Biochemist: Which surface does this antibody Fv cover on its target, a putative endonuclease from Pseudomonadota?

Target: MTWLVYLLECADGSYYAGITNRLEHRLEAHNSGEGARYTRSRRPVTVIATQTHSDRSEASKAEARLKRLPRSQKRAFFET

Starting Fv: VH: QVQLQESGPGLVKPSETLSLTCTVSGFSITSYSLHWVRQAPGKGLEWLGVINLEGLIGYNTPFTSRLTISVDTSKNQFSLKLSSVTAADTAVYYCARDDRFTFDHWGQGTLVTVSS VL: EIVLTQSPDFQSVTPKEKVTITCRASQSVIKNLHWYQQKPDQSPKLLIKHASTLESGIPSRFSGSGSGTDFTLTINSLEAEDAATYYCQQSLGSPYTFGQGTKLEIK

Structure prediction before any mutation:
Amino acid sequence: MTWLVYLLECADGSYYAGITNRLEHRLEAHNSGEGARYTRSRRPVTVIATQTHSDRSEASKAEARLKRLPRSQKRAFFET
Amino acid sequence: QVQLQESGPGLVKPSETLSLTCTVSGFSITSYSLHWVRQAPGKGLEWLGVINLEGLIGYNTPFTSRLTISVDTSKNQFSLKLSSVTAADTAVYYCARDDRFTFDHWGQGTLVTVSS
Amino acid sequence: EIVLTQSPDFQSVTPKEKVTITCRASQSVIKNLHWYQQKPDQSPKLLIKHASTLESGIPSRFSGSGSGTDFTLTINSLEAEDAATYYCQQSLGSPYTFGQGTKLEIK
């Protein structure tokens, strides 16, 4: 089963990172207020990049690396 | 003023290596991701690869065995080498700057013809 | 790989007419779809980013719309200088891909 690491841009310009195997459903959850506390107060959110991984474990490891990056480097994570 | 400019030989023989340099000005090469895109005569645009602001490199899958992208930060330049070229590699080659996943500035392009 | 298919491939148009160009993605790109203009013998120029946001310095007669798989570029009163080839490009997933292009010519 294919999993995605994804990057959102929030209404205040901040970024939010997550993982999913159903991107559009997850985006709808974020914008309906059922996704995460961070994004609930910063709606609407848009997906600006994704990265494909073979399973949830690999996506989780990648998400952890992404979350530790400063904002200026989060975009670059998705270009390679 | 942001500028990118490609340079290199316009004629390359089959089986040899195509080598191009993009010189940038008006911004720091380490602040943006930089891409190579090409366009065969009369055809559409084809993304080749990227060097990101951390110095990591990504290639479009068909080119992974032949394409090398490199950077020289002291000269504000990044380069493309494409080995084992054929007539199918004849194209205008562009370098482009990435801003928030869009190509907001492009070089003027340079035509490279692969011919005996 | 996400394939982008534009329609039409070619259109001959009269100045001051409204022109519509479409781009269809093989899978949803949400709003990660951008439009470029390429005039003869020139490099591409960014027009519309993220489906509908006009790039700075681009005339307001250009607009974009759509989400998911179906996107539209509109030129609301064509000018002679708009004769060019137009490309859509997606940025949701690597590799980045472009549509095949739509060429507009003036009658």

Structural biologist: The surface to watch combines strands with neighbouring helices, though the starting Fv has no reliable placement. All structures and binding outcomes here are computed, not measured. Numbering is sequential along each chain; binder residues are marked heavy or light, and unmarked residues are the target's.

Biochemist: Up, down or flat: how does light I30->L affect binding?

Structural biologist: Flat, by prediction. This CDR-L1 replacement trades similar hydrophobic side chains, and neither version docks convincingly. The start remains the incumbent, our best so far.

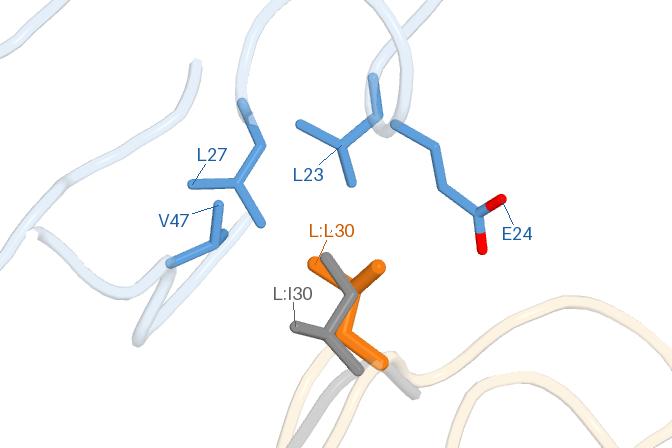
Light I30->L with target L23, E24, L27 and V47, showing the old side chain in gray, the new in orange and the target's residues in blue. In every panel, a dashed line is a polar contact in that particular model; the text follows the consensus of the predictions, so the two can differ.

Biochemist: Weaker or stronger with light L92->D?

Structural biologist: Predicted weaker. CDR-L3 exchanges a hydrophobic side chain for a charge, but both placements are too uncertain to explain the drop.

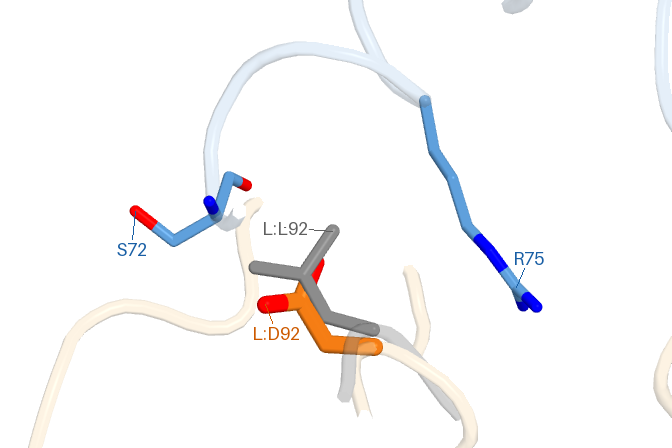
Light L92->D with target S72 and R75, the old binder laid onto the new pose.

Biochemist: How would you categorise heavy R100->F?

Structural biologist: Affinity-reducing, as modelled. An aromatic ring replaces a positive charge in CDR-H3, again without trustworthy contacts to interpret.

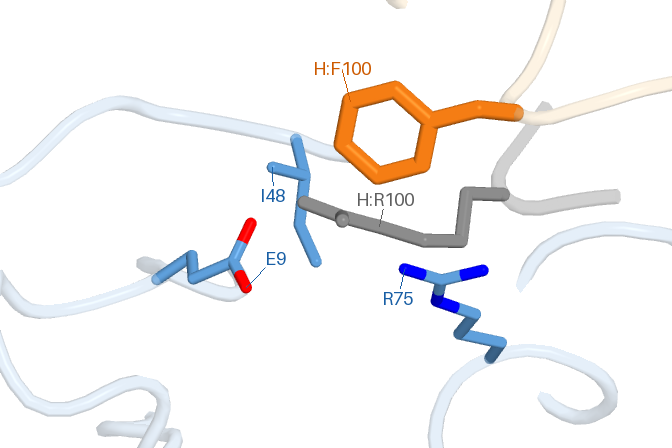
Heavy R100->F with target E9, I48 and R75.

Biochemist: Is heavy D98->T worth pursuing?

Structural biologist: Yes, it is predicted to bind far better and becomes the incumbent. The Fv now takes a defined position, with this CDR-H3 threonine hydrogen-bonding to E79, near the target's C-terminus. Aspartate presumably repels that glutamate, whereas a neutral hydroxyl can donate a hydrogen bond to it.

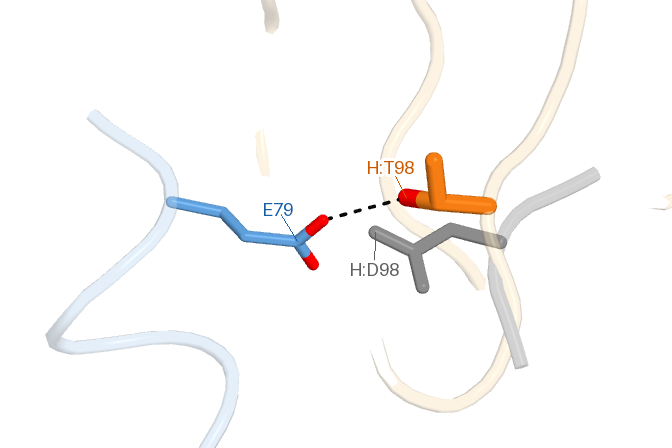
Heavy D98->T with target E79.

Biochemist: Is light L92->S an upgrade?

Structural biologist: No, a large predicted downgrade. In the incumbent, the leucine rests against strand residue T50, and their backbones hydrogen-bond. With serine, docking becomes uncertain, suggesting that side-chain bulk supports the backbone pairing.

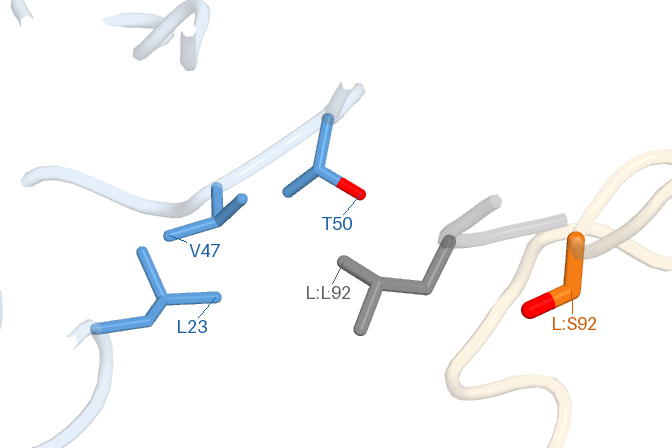
Light L92->S with target L23, V47 and T50.

Biochemist: How does heavy N52->D/heavy R100->K compare with the incumbent?

Structural biologist: It is expected to underperform badly. In CDR-H2, heavy N52 hydrogen-bonds to the A76 backbone; aspartate, lacking the amide donor, only touches A76 and T80. Lysine keeps arginine's salt bridge to E9 but loses contact with R75. Light S94 also loses its bond to the T80 backbone. Neither replacement can be blamed alone.

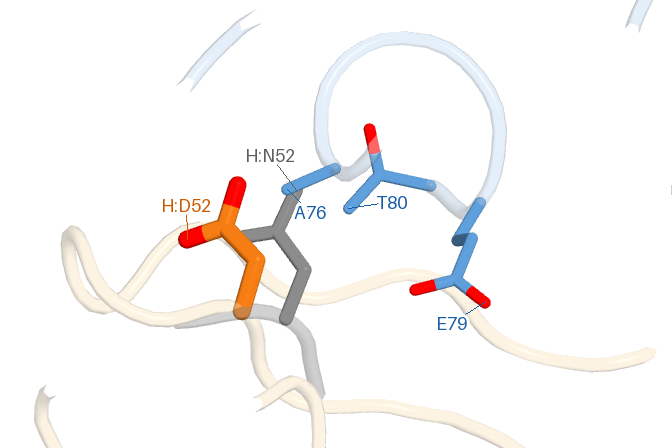
Heavy N52->D with target A76, E79 and T80.

Biochemist: Does binding go up, down or stay flat with heavy T98->Q/light Y96->L?

Structural biologist: Sharply down, in the prediction. Glutamine still hydrogen-bonds to E79, but in CDR-L3, leucine loses both the tyrosine's hydrogen bond and its packing against that glutamate. That is a plausible cause, though the replacements come together and other contacts shift too.

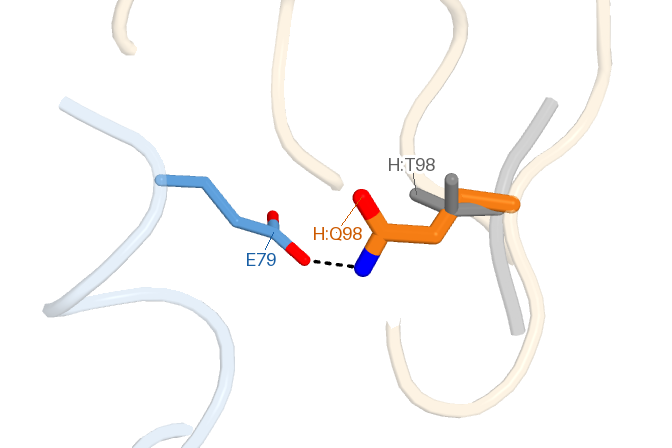
Heavy T98->Q with target E79.

Biochemist: Is heavy N52->E/heavy G58->N weaker or stronger?

Structural biologist: Much weaker, as computed, with no dependable placement. Glutamate cannot donate the asparagine's bond to A76, and heavy G58, which grazes T80, may leave little room for a side chain. Either CDR-H2 replacement could be responsible.

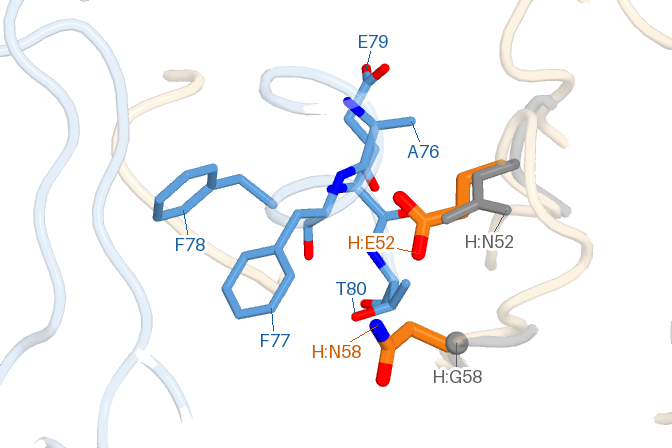
Heavy N52->E/heavy G58->N laid onto the earlier design's pose, with target A76 through T80.

Biochemist: Which category fits light G93->H/light Y96->N?

Structural biologist: Affinity-reducing, by prediction. Histidine gains a hydrogen bond to T50, but asparagine hardly reaches E79. Losing the tyrosine's hold on that glutamate may outweigh the gain.

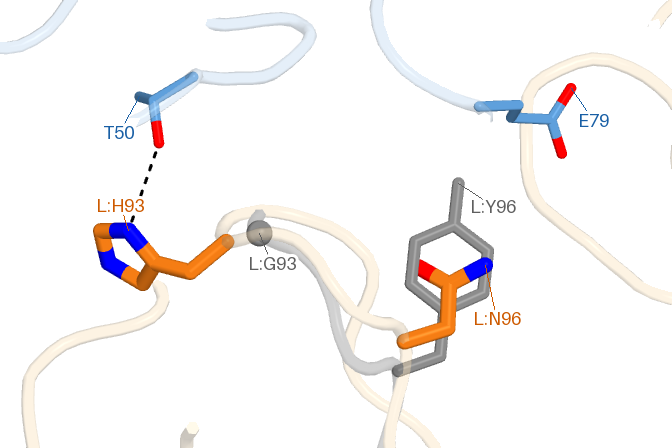
Light G93->H/light Y96->N with target T50 and E79.

Biochemist: Is heavy G58->D/light N32->P worth following up?

Structural biologist: No, its modelled binding is far worse. Aspartate makes fuller contact with T80. In CDR-L1, proline still touches I48 but cannot supply the asparagine's hydrogen bond to the V47 backbone. Their separate effects are unresolved.

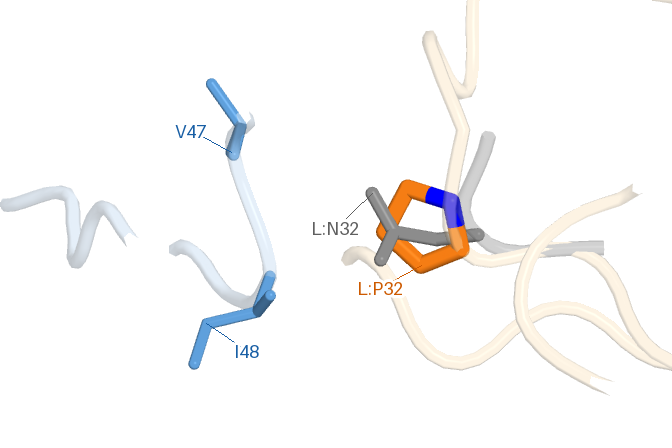
Light N32->P with target V47 and I48.

Biochemist: Is light N32->L, alone, an upgrade?

Structural biologist: No, a steep predicted downgrade. Leucine lies against V47 and I48, but the bond to V47 disappears, as do heavy V50 and light S94 contacts with T80. Hydrophobic contact apparently cannot substitute for a polar partner to this strand.

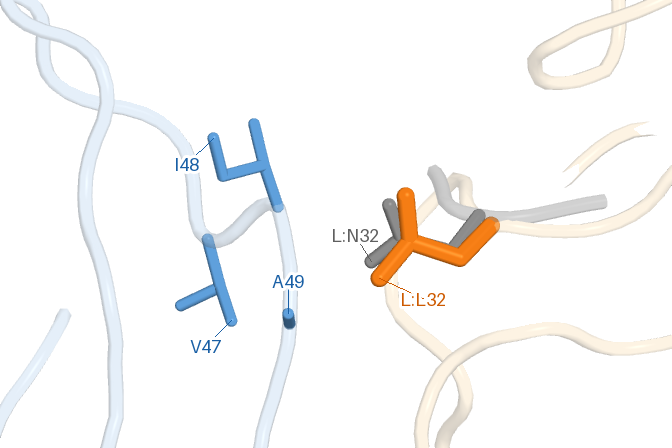
Light N32->L with target V47, I48 and A49.

Biochemist: How do you rate heavy V50->N/light N32->V against the incumbent?

Structural biologist: It is expected to fall far short, and its position is unresolved. The variant removes both the CDR-H2 valine that meets T80 and the amide that bonds to V47, so both losses may contribute.

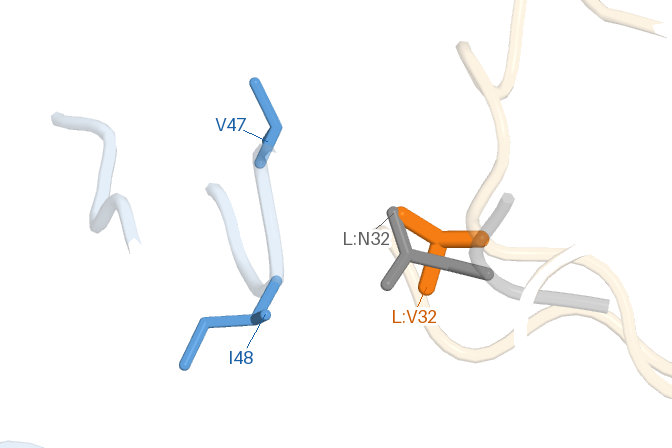
Light N32->V with target V47 and I48.

Biochemist: Up, down or flat for light N32->M?

Structural biologist: Far down, as modelled, with no convincing docking. Methionine is flexible but has no side-chain donor, again suggesting that the bond to the V47 backbone matters.

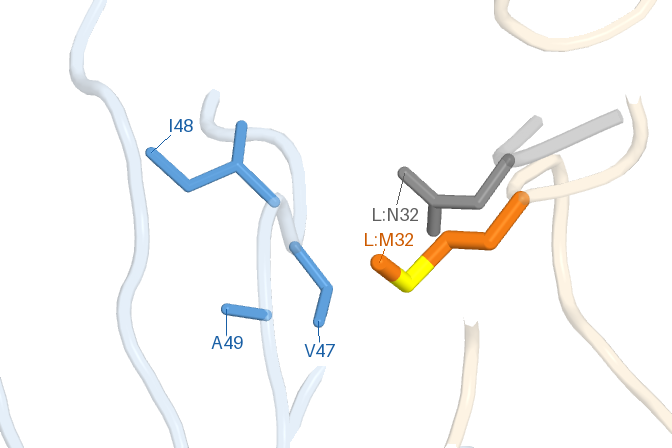
Light N32->M with target V47, I48 and A49.

Biochemist: Weaker or stronger with light I30->Y/light G93->Q?

Structural biologist: Predicted stronger, so both join heavy T98 in the incumbent. Tyrosine keeps isoleucine's contacts with the hydrophobic patch of L23, L27 and V47, and adds packing and a hydrogen bond to helical E24, while light S28 loses its own bond there. Glutamine hydrogen-bonds to T50, which glycine scarcely reaches. The added reach of either could explain the gain.

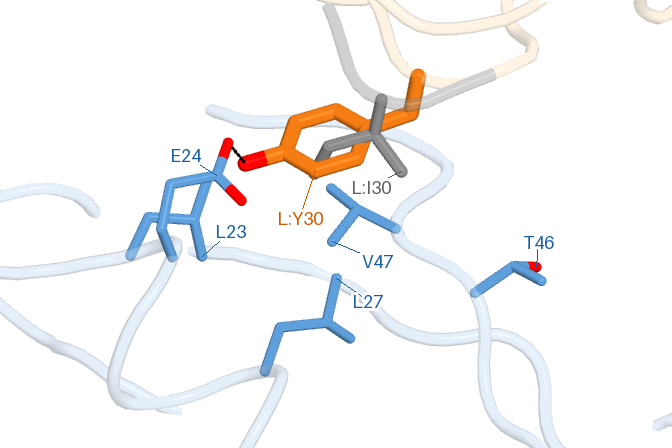
Light I30->Y with target L23, E24, L27, T46 and V47.

Biochemist: How would you classify heavy F101->E/light L92->Y?

Structural biologist: Affinity-enhancing, by prediction, and both carry forward. In CDR-H3, glutamate gives up phenylalanine's contacts with I48, A49 and E79 but forms a salt bridge with R75, perhaps easing that arginine's closeness to heavy R100. Tyrosine preserves the backbone pairing with T50, adds a hydrogen bond to it, and trades contact with A49 for L23 and V47. The credit belongs to the pair.

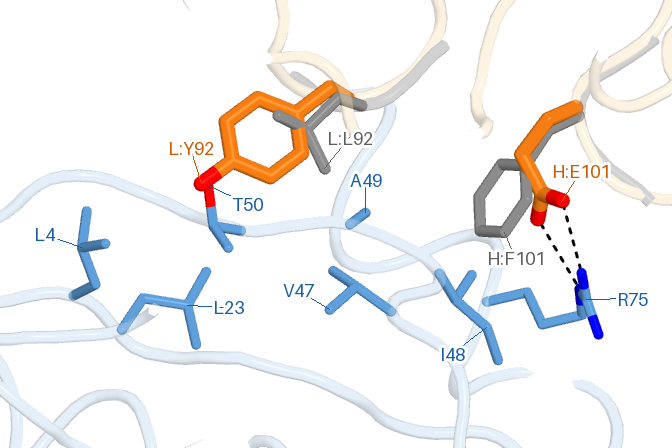
Heavy F101->E/light L92->Y with target residues including L23, V47, T50 and R75.

Biochemist: Is heavy E54->A/heavy L56->P worth pursuing?

Structural biologist: Not for binding, which is predicted to be about unchanged, so the incumbent stays. In CDR-H2, alanine keeps contact with Q73 and adds A76 and F77, while proline, like leucine, only brushes the target. Heavy N52 and heavy L53 lose contact with T80 and Q73 respectively, possibly cancelling any gain.

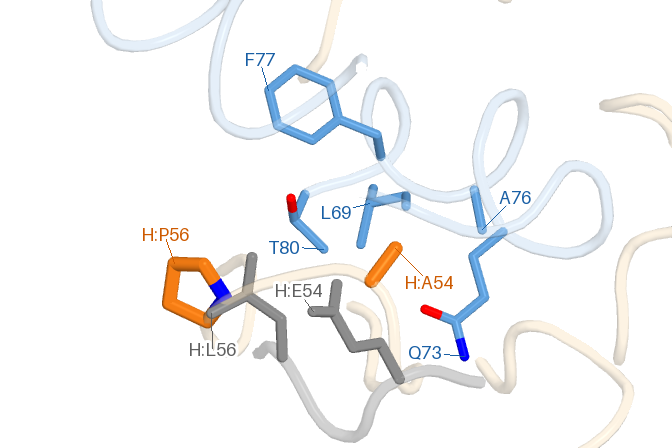
Heavy E54->A/heavy L56->P with target L69, Q73, A76, F77 and T80, the old binder laid onto the new pose.

Biochemist: Is light S91->I an upgrade?

Structural biologist: No, a large computed downgrade. This CDR-L3 serine only skims I48 and A49, and isoleucine makes no lasting contact, so direct interactions explain little. Heavy R100 loses its salt bridge to E9 and heavy V50 leaves T80, hinting that the bulk disturbs neighbouring loops.

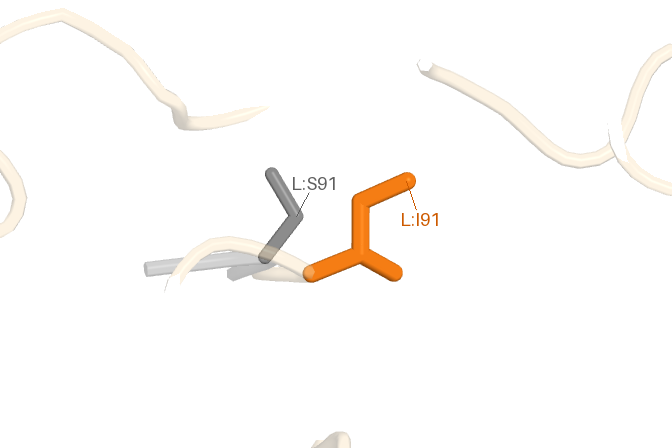
Light S91->I, with no target residue close enough to draw.

Biochemist: Which design ranks best overall?

Structural biologist: The one carrying heavy D98->T/heavy F101->E/light I30->Y/light L92->Y/light G93->Q. Its predicted binding is far better than the start's, with a confidently modelled interface.

Its sequences: VH: QVQLQESGPGLVKPSETLSLTCTVSGFSITSYSLHWVRQAPGKGLEWLGVINLEGLIGYNTPFTSRLTISVDTSKNQFSLKLSSVTAADTAVYYCARTDRETFDHWGQGTLVTVSS VL: EIVLTQSPDFQSVTPKEKVTITCRASQSVYKNLHWYQQKPDQSPKLLIKHASTLESGIPSRFSGSGSGTDFTLTINSLEAEDAATYYCQQSYQSPYTFGQGTKLEIK

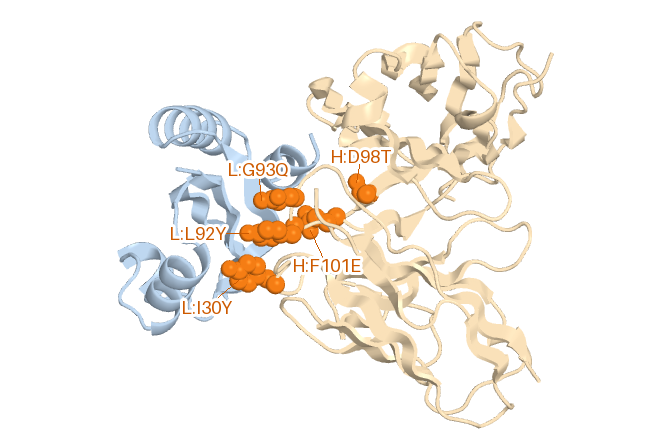
The whole final complex, with the target pale blue, the binder pale orange and side chains differing from the start as orange spheres.

Biochemist: What does this target want from a binder?

Structural biologist: The predictions favor surrounding E79 with hydrogen-bond donors, namely heavy S33, H35 and T98 on that same chain, with light Y96 and heavy V50 packed alongside. They favor complementary charges in CDR-H3, heavy R100 for E9 and heavy E101 for R75, and a neutral heavy N52 beside A76.

Along the strand, they favor the amide of light N32 for the V47 backbone, a bulky light Y92 pairing with T50, and polar light Q93 reaching T50 and T52. Light Y30 covers the adjacent hydrophobic patch. Several of these preferences rest on paired replacements, so they are less certain individually.

They argue most clearly against an acid at heavy 98, a hydrophobic side chain at light 32, a small polar one at light 92, and branched bulk at light 91.